User: The target is a Fis family transcriptional regulator from Cyanobacteriota.

Target sequence: MDVAILTAFLTPFLPFLTKLGEKAAESAAGKLGTDAWEKAKALWTKLHPKLEEKEAAKEAVDDVVKNPEDADLQTVLRMQLKKLLEKDENAALAKELAQIMNENAPDGTSGTQIIQTVLENSGVVAGQITGGTVIGSIQMKDKGSAS

Starting nanobody, numbered sequentially along the chain: QVQLVESGGGLVQAGDSLRLSCAASGRITEDFLFAWFRQAPGKEREFVAAISYSGDSTYYADSVRGRFTISKDNAKNTVNLRMNSLKSEDTAIYYCAALRIYSILSGQPGGNSGYWGQGTQVTVSS

Predicted starting complex, target first:
């Protein structure tokens, strides 16, 4: 199981997965896609009970929910998931999560396919290249993430 | 501080092969993918290929599938793009990027988004 991909896939959904209410679910499905949202829910249903067993893991999730763009907090969450999923008693869980990540959605979309679709469409979204954020001056200015 | 530097571009004839390399300096963590994008004059930038930090997952645009191969050399901290059977349509500036997956998926390419190289020109003549 590639924990880095799992963590990165879940992170945009965590603010929605940890909230109660129909509006949050509708917003997540609309912004990120219905199939991606359903996959994130399936992953979370399996992971959440195990994360609740350890205070450090709970805190890591809460911190990312509050600041999803913070790279240091994401790293802490990734490390907590890695520690959890590398334990022998969680081998079945790790296998289930891998199956969900690789499973085709009803429309034929898999977790891997979602990443490819986003990359293919990211020219405008990630592509500050066409808009003048290419080259390090603007990216370096925006790189407050080096914290 | 992360820097990405592309090399290996040039002028070639249709049907030729070319290898691009992207050297990464600085610390890049497991939550990044490495990608190649390209931009031809007057067109929007387009995705070419990507590889996960672990190297276990690769992604290709349909226009290059079967002709281009992305790979990583962890010992050298480089990401390579081998381009075979080049066509005039492959003429573009090729950019290496290290992109945080969550930033792409959240629609927020600024902030904690990725790192981009300066680009290397590939020109394919008939």
């Amino acid at each position: 199981m590639d924990v880095a991909i799992l963590t990165a896939f879940l992170t945009p959904f965590l603010p929605f997965l940890t909230k109660l209410g129909e509006k949050a679910a509708e917003s997540a499905a609309g912004k990120l896609g219905t199939d991606a949202w359903e996959k994130a829910k399936a992953l979370w249903t399996k992971l959440h009970p195990k994360l609740e067993e350890k205070e450090a893991a709970k805190e890591a999730v809460d911190d990312v929910v509050k600041n999803p763009e913070d790279a240091d907090l994401q790293t802490v969450l990734r490390m907590q998931l890695k520690k959890l999923l590398e334990k022998d008693e969680n081998a079945a869980l790790a296998k289930e999560l891998a199956q969900i990540m690789n499973e085709n959605a009803p429309d034929g979309t898999s977790g891997t396919q979602i990443i490819q679709t986003v990359l293919e469409n990211s020219g405008v979204v990630a592509g500050q290249i066409t808009g003048g954020t290419v080259i390090g001056s603007i990216q370096m200015k925006d790189k407050g993430s080096a914290s | 501080q992360v820097q990405l530097v592309e090399s290996g571009g040039g002028l070639v004839q249709a049907g030729d092969s070319l290898r691009l390399s992207c050297a990464a300096s600085g610390r890049i963590t497991e939550d990044f993918l490495f990608a190649w994008f390209r931009q031809a004059p007057g067109k929007e930038r387009e995705f070419v290929a990507a590889i996960s930090y672990s190297g276990d997952s690769t992604y290709y645009a349909d226009s290059v599938r079967g002709r281009f191969t992305i790979s990583k050399d962890n010992a050298k901290n480089t990401v390579n793009l081998r381009m075979n059977s080049l066509k005039s349509e492959d003429t573009a500036i090729y950019y290496c990027a290290a992109l945080r997956i969550y930033s792409i998926l959240s629609g927020q390419p600024g902030g904690n988004s990725g790192y981009w190289g300066q680009g290397t020109q590939v020109t394919v003549s008939s």

Advisor: Every structure and every effect on binding here comes from computation rather than measurement.

User: What does Glu30→Tyr + Ile101→Val + Tyr102→His do to the nanobody?

Advisor: Predicted binding is about the same. CDR1 trades a negative charge for an aromatic ring, and two CDR3 side chains shrink. Neither version can be placed reliably on the target, so contacts offer no explanation. The starting design remains the template, the best design so far and the base for the next step.

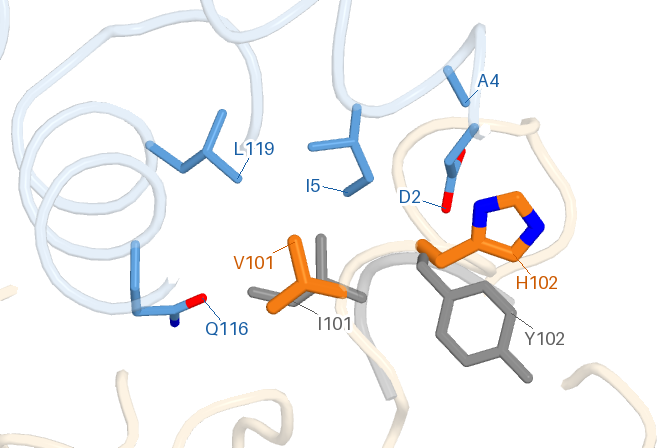
Tyr102→His and Ile101→Val near target Asp2, Ala4 and Ile5, with the old binder overlaid on the new pose, old side chains gray, new ones orange and target residues blue. Here and below, any dashes link polar atoms that lie close in one sampled model; the description keeps to bonds found in a majority of the models.

User: And Arg100→Phe + Ile101→Tyr + Ile104→Asp?

Advisor: This is a poorer predicted binder, so the swaps are dropped. CDR3 gains two rings and an acid while losing a positive charge. With the binding position uncertain before and after, the cause is unclear.

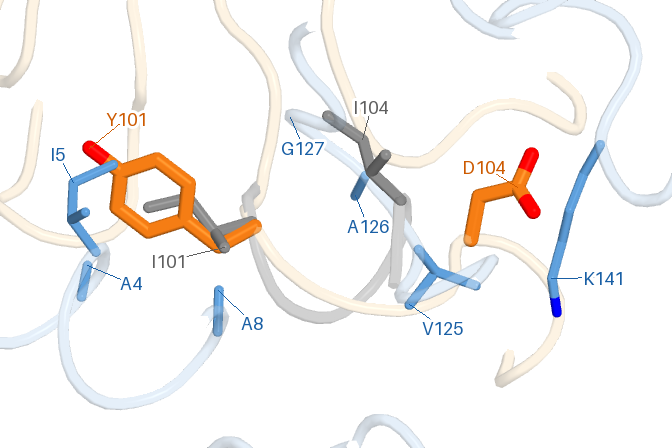
Ile101→Tyr and Ile104→Asp with target Ala4, Ile5, Ala8 and Val125, the old binder overlaid on the new pose.

User: What about Ile101→Asp + Leu105→Gly + Tyr115→Phe?

Advisor: It is predicted to bind more weakly, and the template stays. CDR3 loses two branched hydrophobic side chains and a hydroxyl. Less nonpolar surface may be the problem, but there is no dependable pose to support that inference.

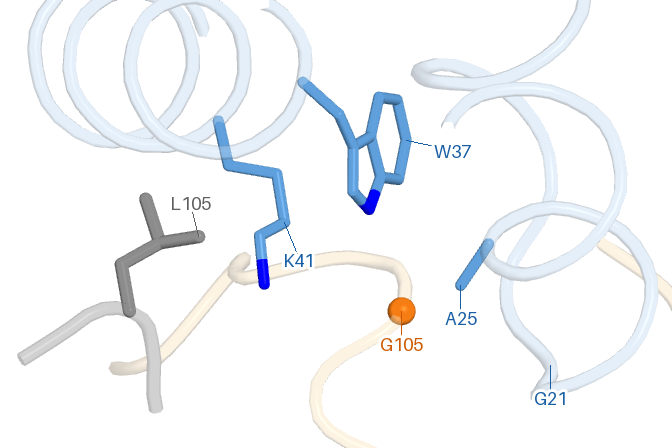
Leu105→Gly with target Gly21, Ala25, Trp37 and Lys41, the old binder overlaid on the new pose.

User: How does Glu30→Leu + Tyr102→Gly + Pro109→Val fare?

Advisor: Predicted binding is essentially unchanged, so the swaps are not kept. They remove a charge from CDR1, and an aromatic ring and a backbone constraint from CDR3, yet the nanobody still has no clear place on the target.

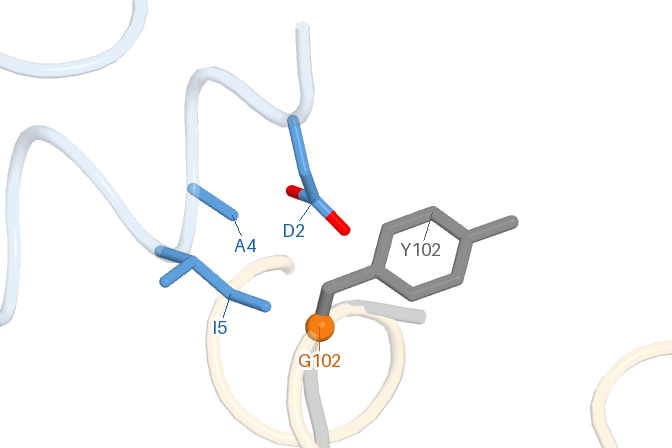
Tyr102→Gly with target Asp2, Ala4 and Ile5, the old binder overlaid on the new pose.

User: What happens with Ser113→Arg alone?

Advisor: It is predicted to bind about as well as the template, which stays. The long, positive side chain in CDR3 finds no consistent partner on the target, which may be why it matters so little.

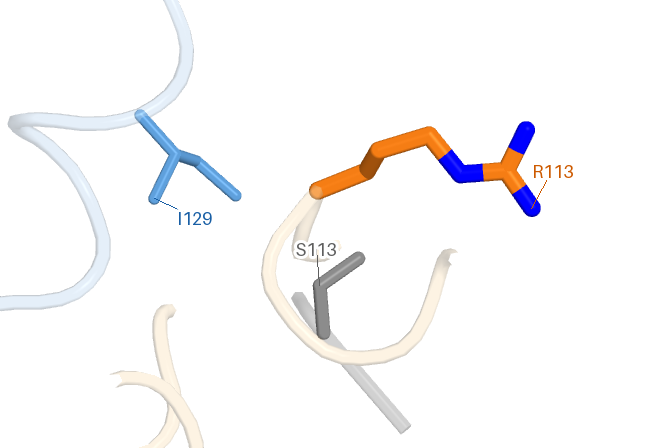
Ser113→Arg with target Ile129, the old binder overlaid on the new pose.

User: And Ser54→Glu + Pro109→Phe + Asn112→His?

Advisor: That step gives a poorer predicted binder and is set aside. It puts an acid in CDR2 and two aromatic rings in CDR3. Neither design docks convincingly, so the loss cannot be traced to a contact.

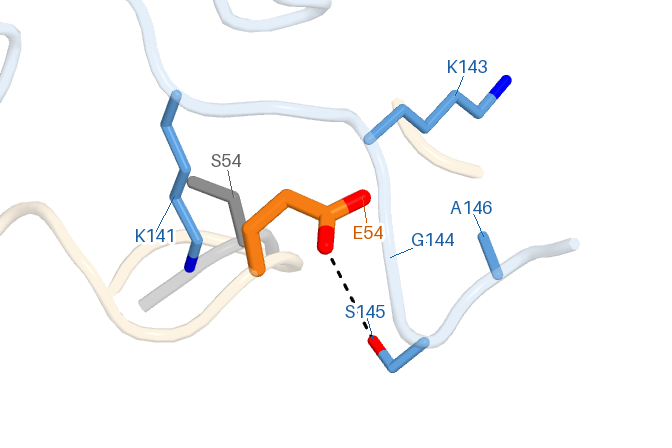
Ser54→Glu with target Lys141, Lys143 and Ser145, the old binder overlaid on the new pose.

User: What comes of Ser57→Val + Tyr102→Asn + Ile104→Trp?

Advisor: The nanobody is predicted to bind more weakly, so nothing carries forward. CDR2 loses a hydroxyl, while CDR3 exchanges a ring for a small amide and gains bulk two residues along. The poses are too uncertain to show which change matters.

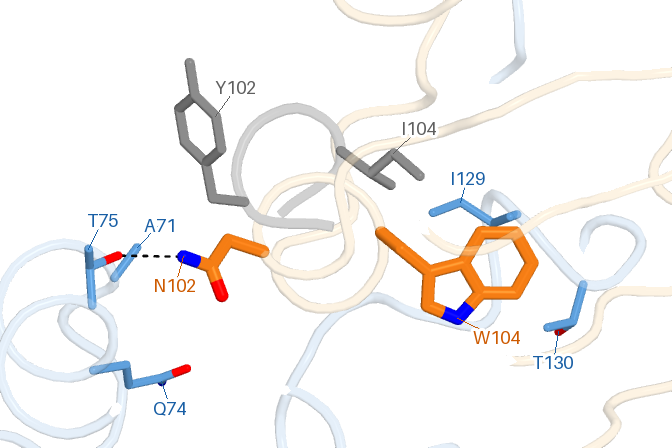
Ile104→Trp and Tyr102→Asn with target Gln74, Thr75 and Ile129, the old binder overlaid on the new pose.

User: What about Tyr102→Trp by itself?

Advisor: Tryptophan makes a poorer predicted binder, and the template keeps tyrosine. The larger ring system may be harder to accommodate at this CDR3 position, though without a trustworthy pose that remains a guess.

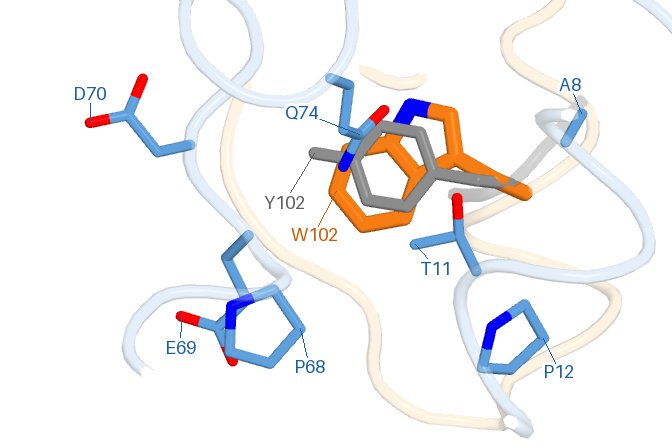
Tyr102→Trp with target Ala8, Thr11, Pro12 and Gln74.

User: And Glu30→Leu + Gln108→His + Pro109→Tyr?

Advisor: This combination is predicted to bind more weakly and is discarded. A CDR1 acid becomes hydrophobic, and neighbouring CDR3 positions become aromatic. Placement on the target is unresolved for both designs, leaving the result unexplained.

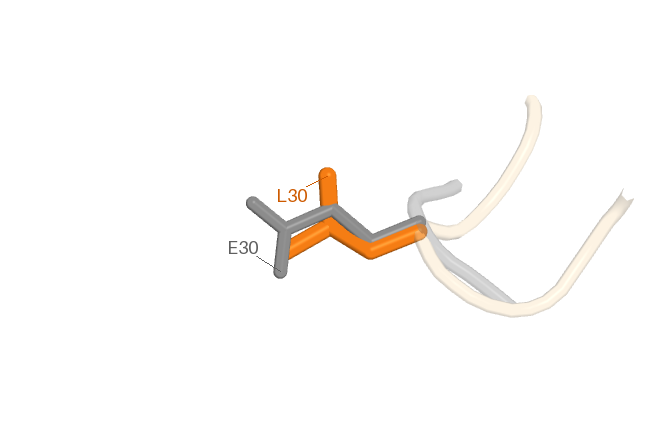
Glu30→Leu, with the old binder overlaid on the new pose and no target residue near enough to draw.

User: What does Ser106→Asn do?

Advisor: It is predicted to bind more tightly and becomes the template. The nanobody now has a defined pose, in which Asn106 of CDR3 just grazes target Ala8 and Pro12. So light a contact hardly explains the gain. The amide might instead influence the shape of the loop.

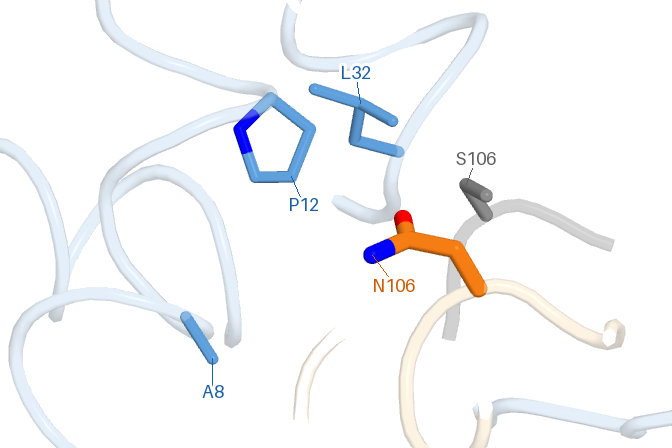
Ser106→Asn with target Ala8, Pro12 and Leu32.

User: On that template, how does Glu30→Asp fare?

Advisor: It is a poorer predicted binder, so Glu30 stays. In the template, this CDR1 glutamate lies against target Arg78 and Lys82 and forms salt bridges with both. With aspartate, the pose becomes uncertain again. The charge is the same but the side chain is one carbon shorter, suggesting that reach matters at this basic patch.

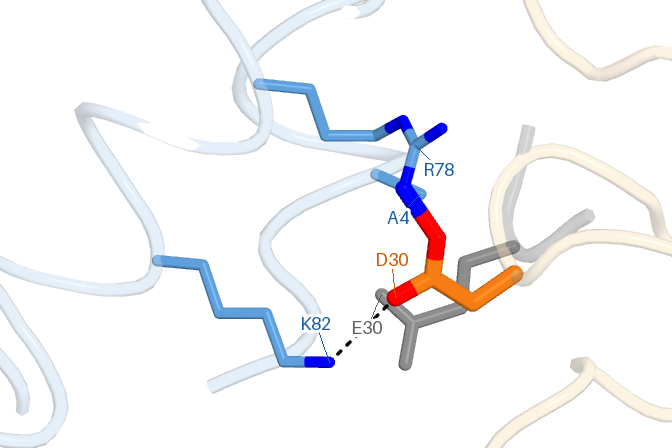
Glu30→Asp with target Ala4, Arg78 and Lys82.

User: What about Arg100→Asn?

Advisor: The design is predicted to bind far more tightly, and the template now carries Asn100 along with Asn106. Arg100 in CDR3 rests on target Ala71 and hydrogen bonds to target Gln74, whereas the asparagine has no lasting contact.

The nanobody also shifts. Its Ser54 backbone gains a hydrogen bond to target Asp2, and its Asp56 gains one to the backbone of target Met1. Binder Asp31 moves its packing from target Arg78 to Thr75, while binder Ile101 leaves target Ala4 and Ile5. A plausible inference is that the long, charged arginine holds the nanobody in a less favorable position despite making contacts of its own.

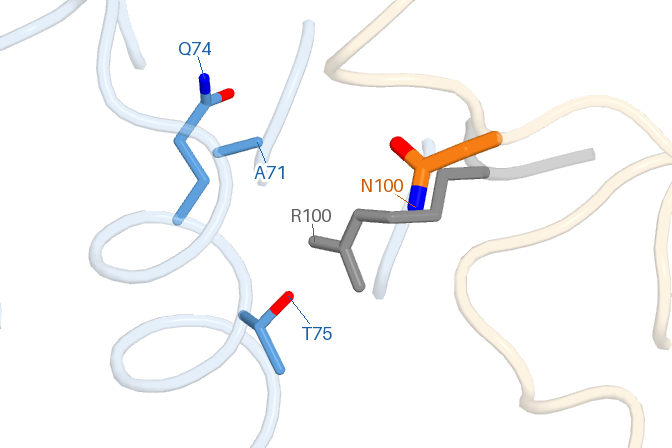
Arg100→Asn with target Ala71, Gln74 and Thr75.

User: And Ile104→Leu + Gly111→Pro + Gly114→Val?

Advisor: The result is a far poorer predicted binder, and the template is unchanged. All three swaps lie in CDR3. Where Ile104 touches target Val118, leucine also reaches target Asn121, Ser122 and Val125, and its backbone hydrogen bonds to Asn121. Val114 meets target Ser122 and Val125, where glycine has no regular contact, and position 111 has none either way.

The pose moves, however. Binder Leu33 gains target Ile115, and binder Leu99 gains target Val118 and Ser122, but binder Phe47 loses target Glu120, binder Tyr59 loses target Gln116, and the Ser54 backbone bond to target Asp2 breaks. Replacing two flexible glycines may distort the loop, although no swap is isolated. New local contacts can come at a cost across the rest of the interface.

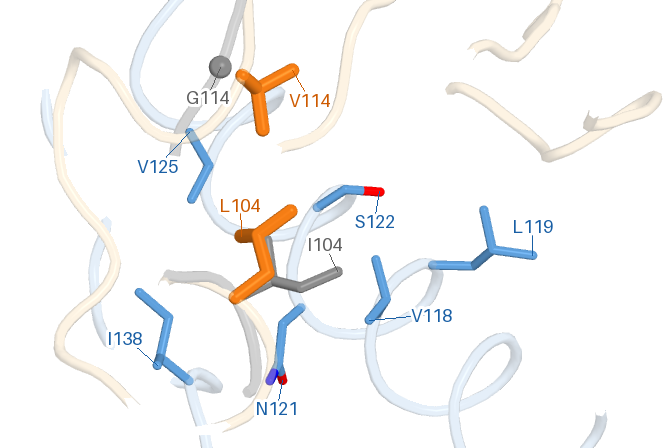
Ile104→Leu and Gly114→Val with target Val118, Asn121, Ser122 and Val125.

User: What happens with Tyr102→Phe + Asn106→Ser + Pro109→Leu?

Advisor: This is a better predicted binder and becomes the template, with position 106 back to its original serine. In CDR3, Tyr102 contacts target Ala4, Thr7, Ala8, Ala71, Gln74 and Thr75. Phenylalanine, lacking the hydroxyl, sits against target Thr7, Ala8, Thr11 and Gln74, where alanine and threonine methyl groups plausibly suit a nonpolar ring. Leu109 makes a hydrophobic contact with target Val125, while the proline has no stable partner. Position 106 stays peripheral, brushing target Pro12 instead of Pro68, Glu69 and Gln74.

As the pose adjusts, binder Leu33 meets target Leu119, and binder Ser57 and Arg65 hydrogen bond to target Asp2 and Gln116, respectively. The binder gives up Glu30's packing against target Lys82, Asp31's against target Thr75, and Ser54's backbone bond to target Asp2. The gain belongs to the three swaps together.

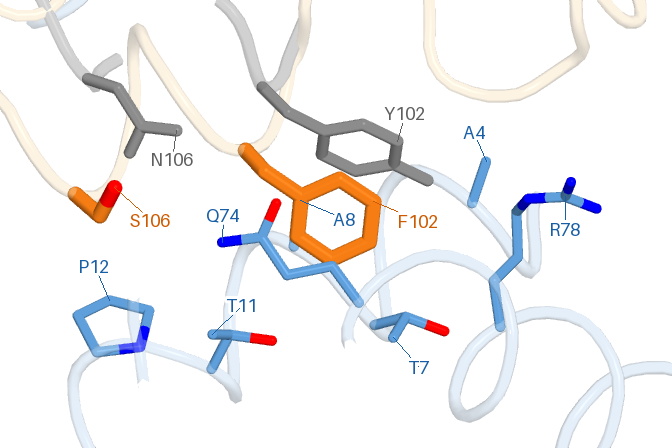
Tyr102→Phe and Asn106→Ser with target Thr7, Ala8, Thr11, Pro12 and Gln74.

User: And Glu30→Trp + Leu109→Ile + Gly110→Trp?

Advisor: It is predicted to bind more weakly, so the template stands. Trp30 in CDR1 spreads over target Ala4, Thr7, Gln74, Thr75 and Arg78 and hydrogen bonds to Thr75, but it cannot make glutamate's salt bridges to target Arg78 and Lys82. In CDR3, Ile109 and Trp110 both lie against target Ser122, whereas Leu109 contacts target Val125 and Gly110 skims it.

In the altered pose, binder Asp56 meets target Asp2, and the backbones of binder Asp56 and Thr58 hydrogen bond to target Ser110. Binder Asp31 loses its hydrogen bond to target Thr75 and salt bridge to target Arg78, and binder Leu33 leaves target Leu119. The lost charge pairs may outweigh the new packing, but the effects of the three swaps cannot be separated.

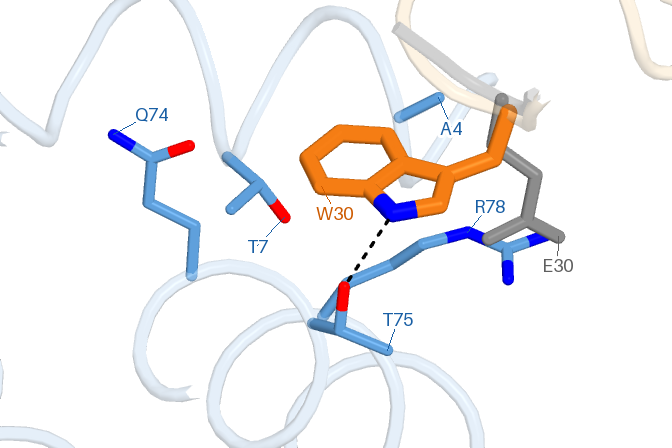
Glu30→Trp with target Ala4, Thr7, Gln74, Thr75 and Arg78, the old binder overlaid on the new pose.

User: Which design is best overall?

Advisor: The current template, a far better predicted binder than the start, with a confidently modelled interface. Its net changes are Arg100→Asn + Tyr102→Phe + Pro109→Leu.

Final sequence: QVQLVESGGGLVQAGDSLRLSCAASGRITEDFLFAWFRQAPGKEREFVAAISYSGDSTYYADSVRGRFTISKDNAKNTVNLRMNSLKSEDTAIYYCAALNIFSILSGQLGGNSGYWGQGTQVTVSS

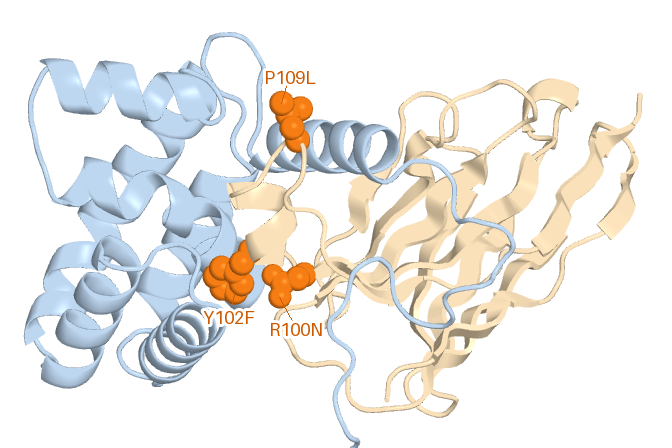
The whole final complex, with the target pale blue, the binder pale orange and side chains that differ from the start as orange spheres.

User: What does this target want from a binder?

Advisor: The predictions favor a hydrophobic CDR3 laid against the target's helices. Binder Ile101, Phe102 and Leu105 cover the stretch from target Ala4 to Thr11, while binder Ile104, Leu105 and Leu109 together cover target Val118, Leu119 and Val125. Binder Leu33 and Tyr59, with the framework aromatics Phe37, Phe47 and Trp116, extend the packing from target Thr112 to Ala126.

Around that core, they favor matched polar groups. The CDR1 acids Glu30 and Asp31 pair with target Arg78, and Glu30 also reaches target Lys82. The small CDR2 residues Ser52, Ser54 and Ser57 hydrogen bond to target Asp2, while binder Asp62, Arg65 and the Tyr60 backbone do so with target Gln116. At binder position 100, a small neutral asparagine is strongly preferred to arginine.

Single swaps argue against shortening Glu30 to aspartate and, at least in the starting design, against tryptophan at position 102. With less certainty, the combined swaps warn against trading the CDR1 salt bridges for bulk, stripping hydrophobic side chains from CDR3, or stiffening that loop at Gly111 and Gly114.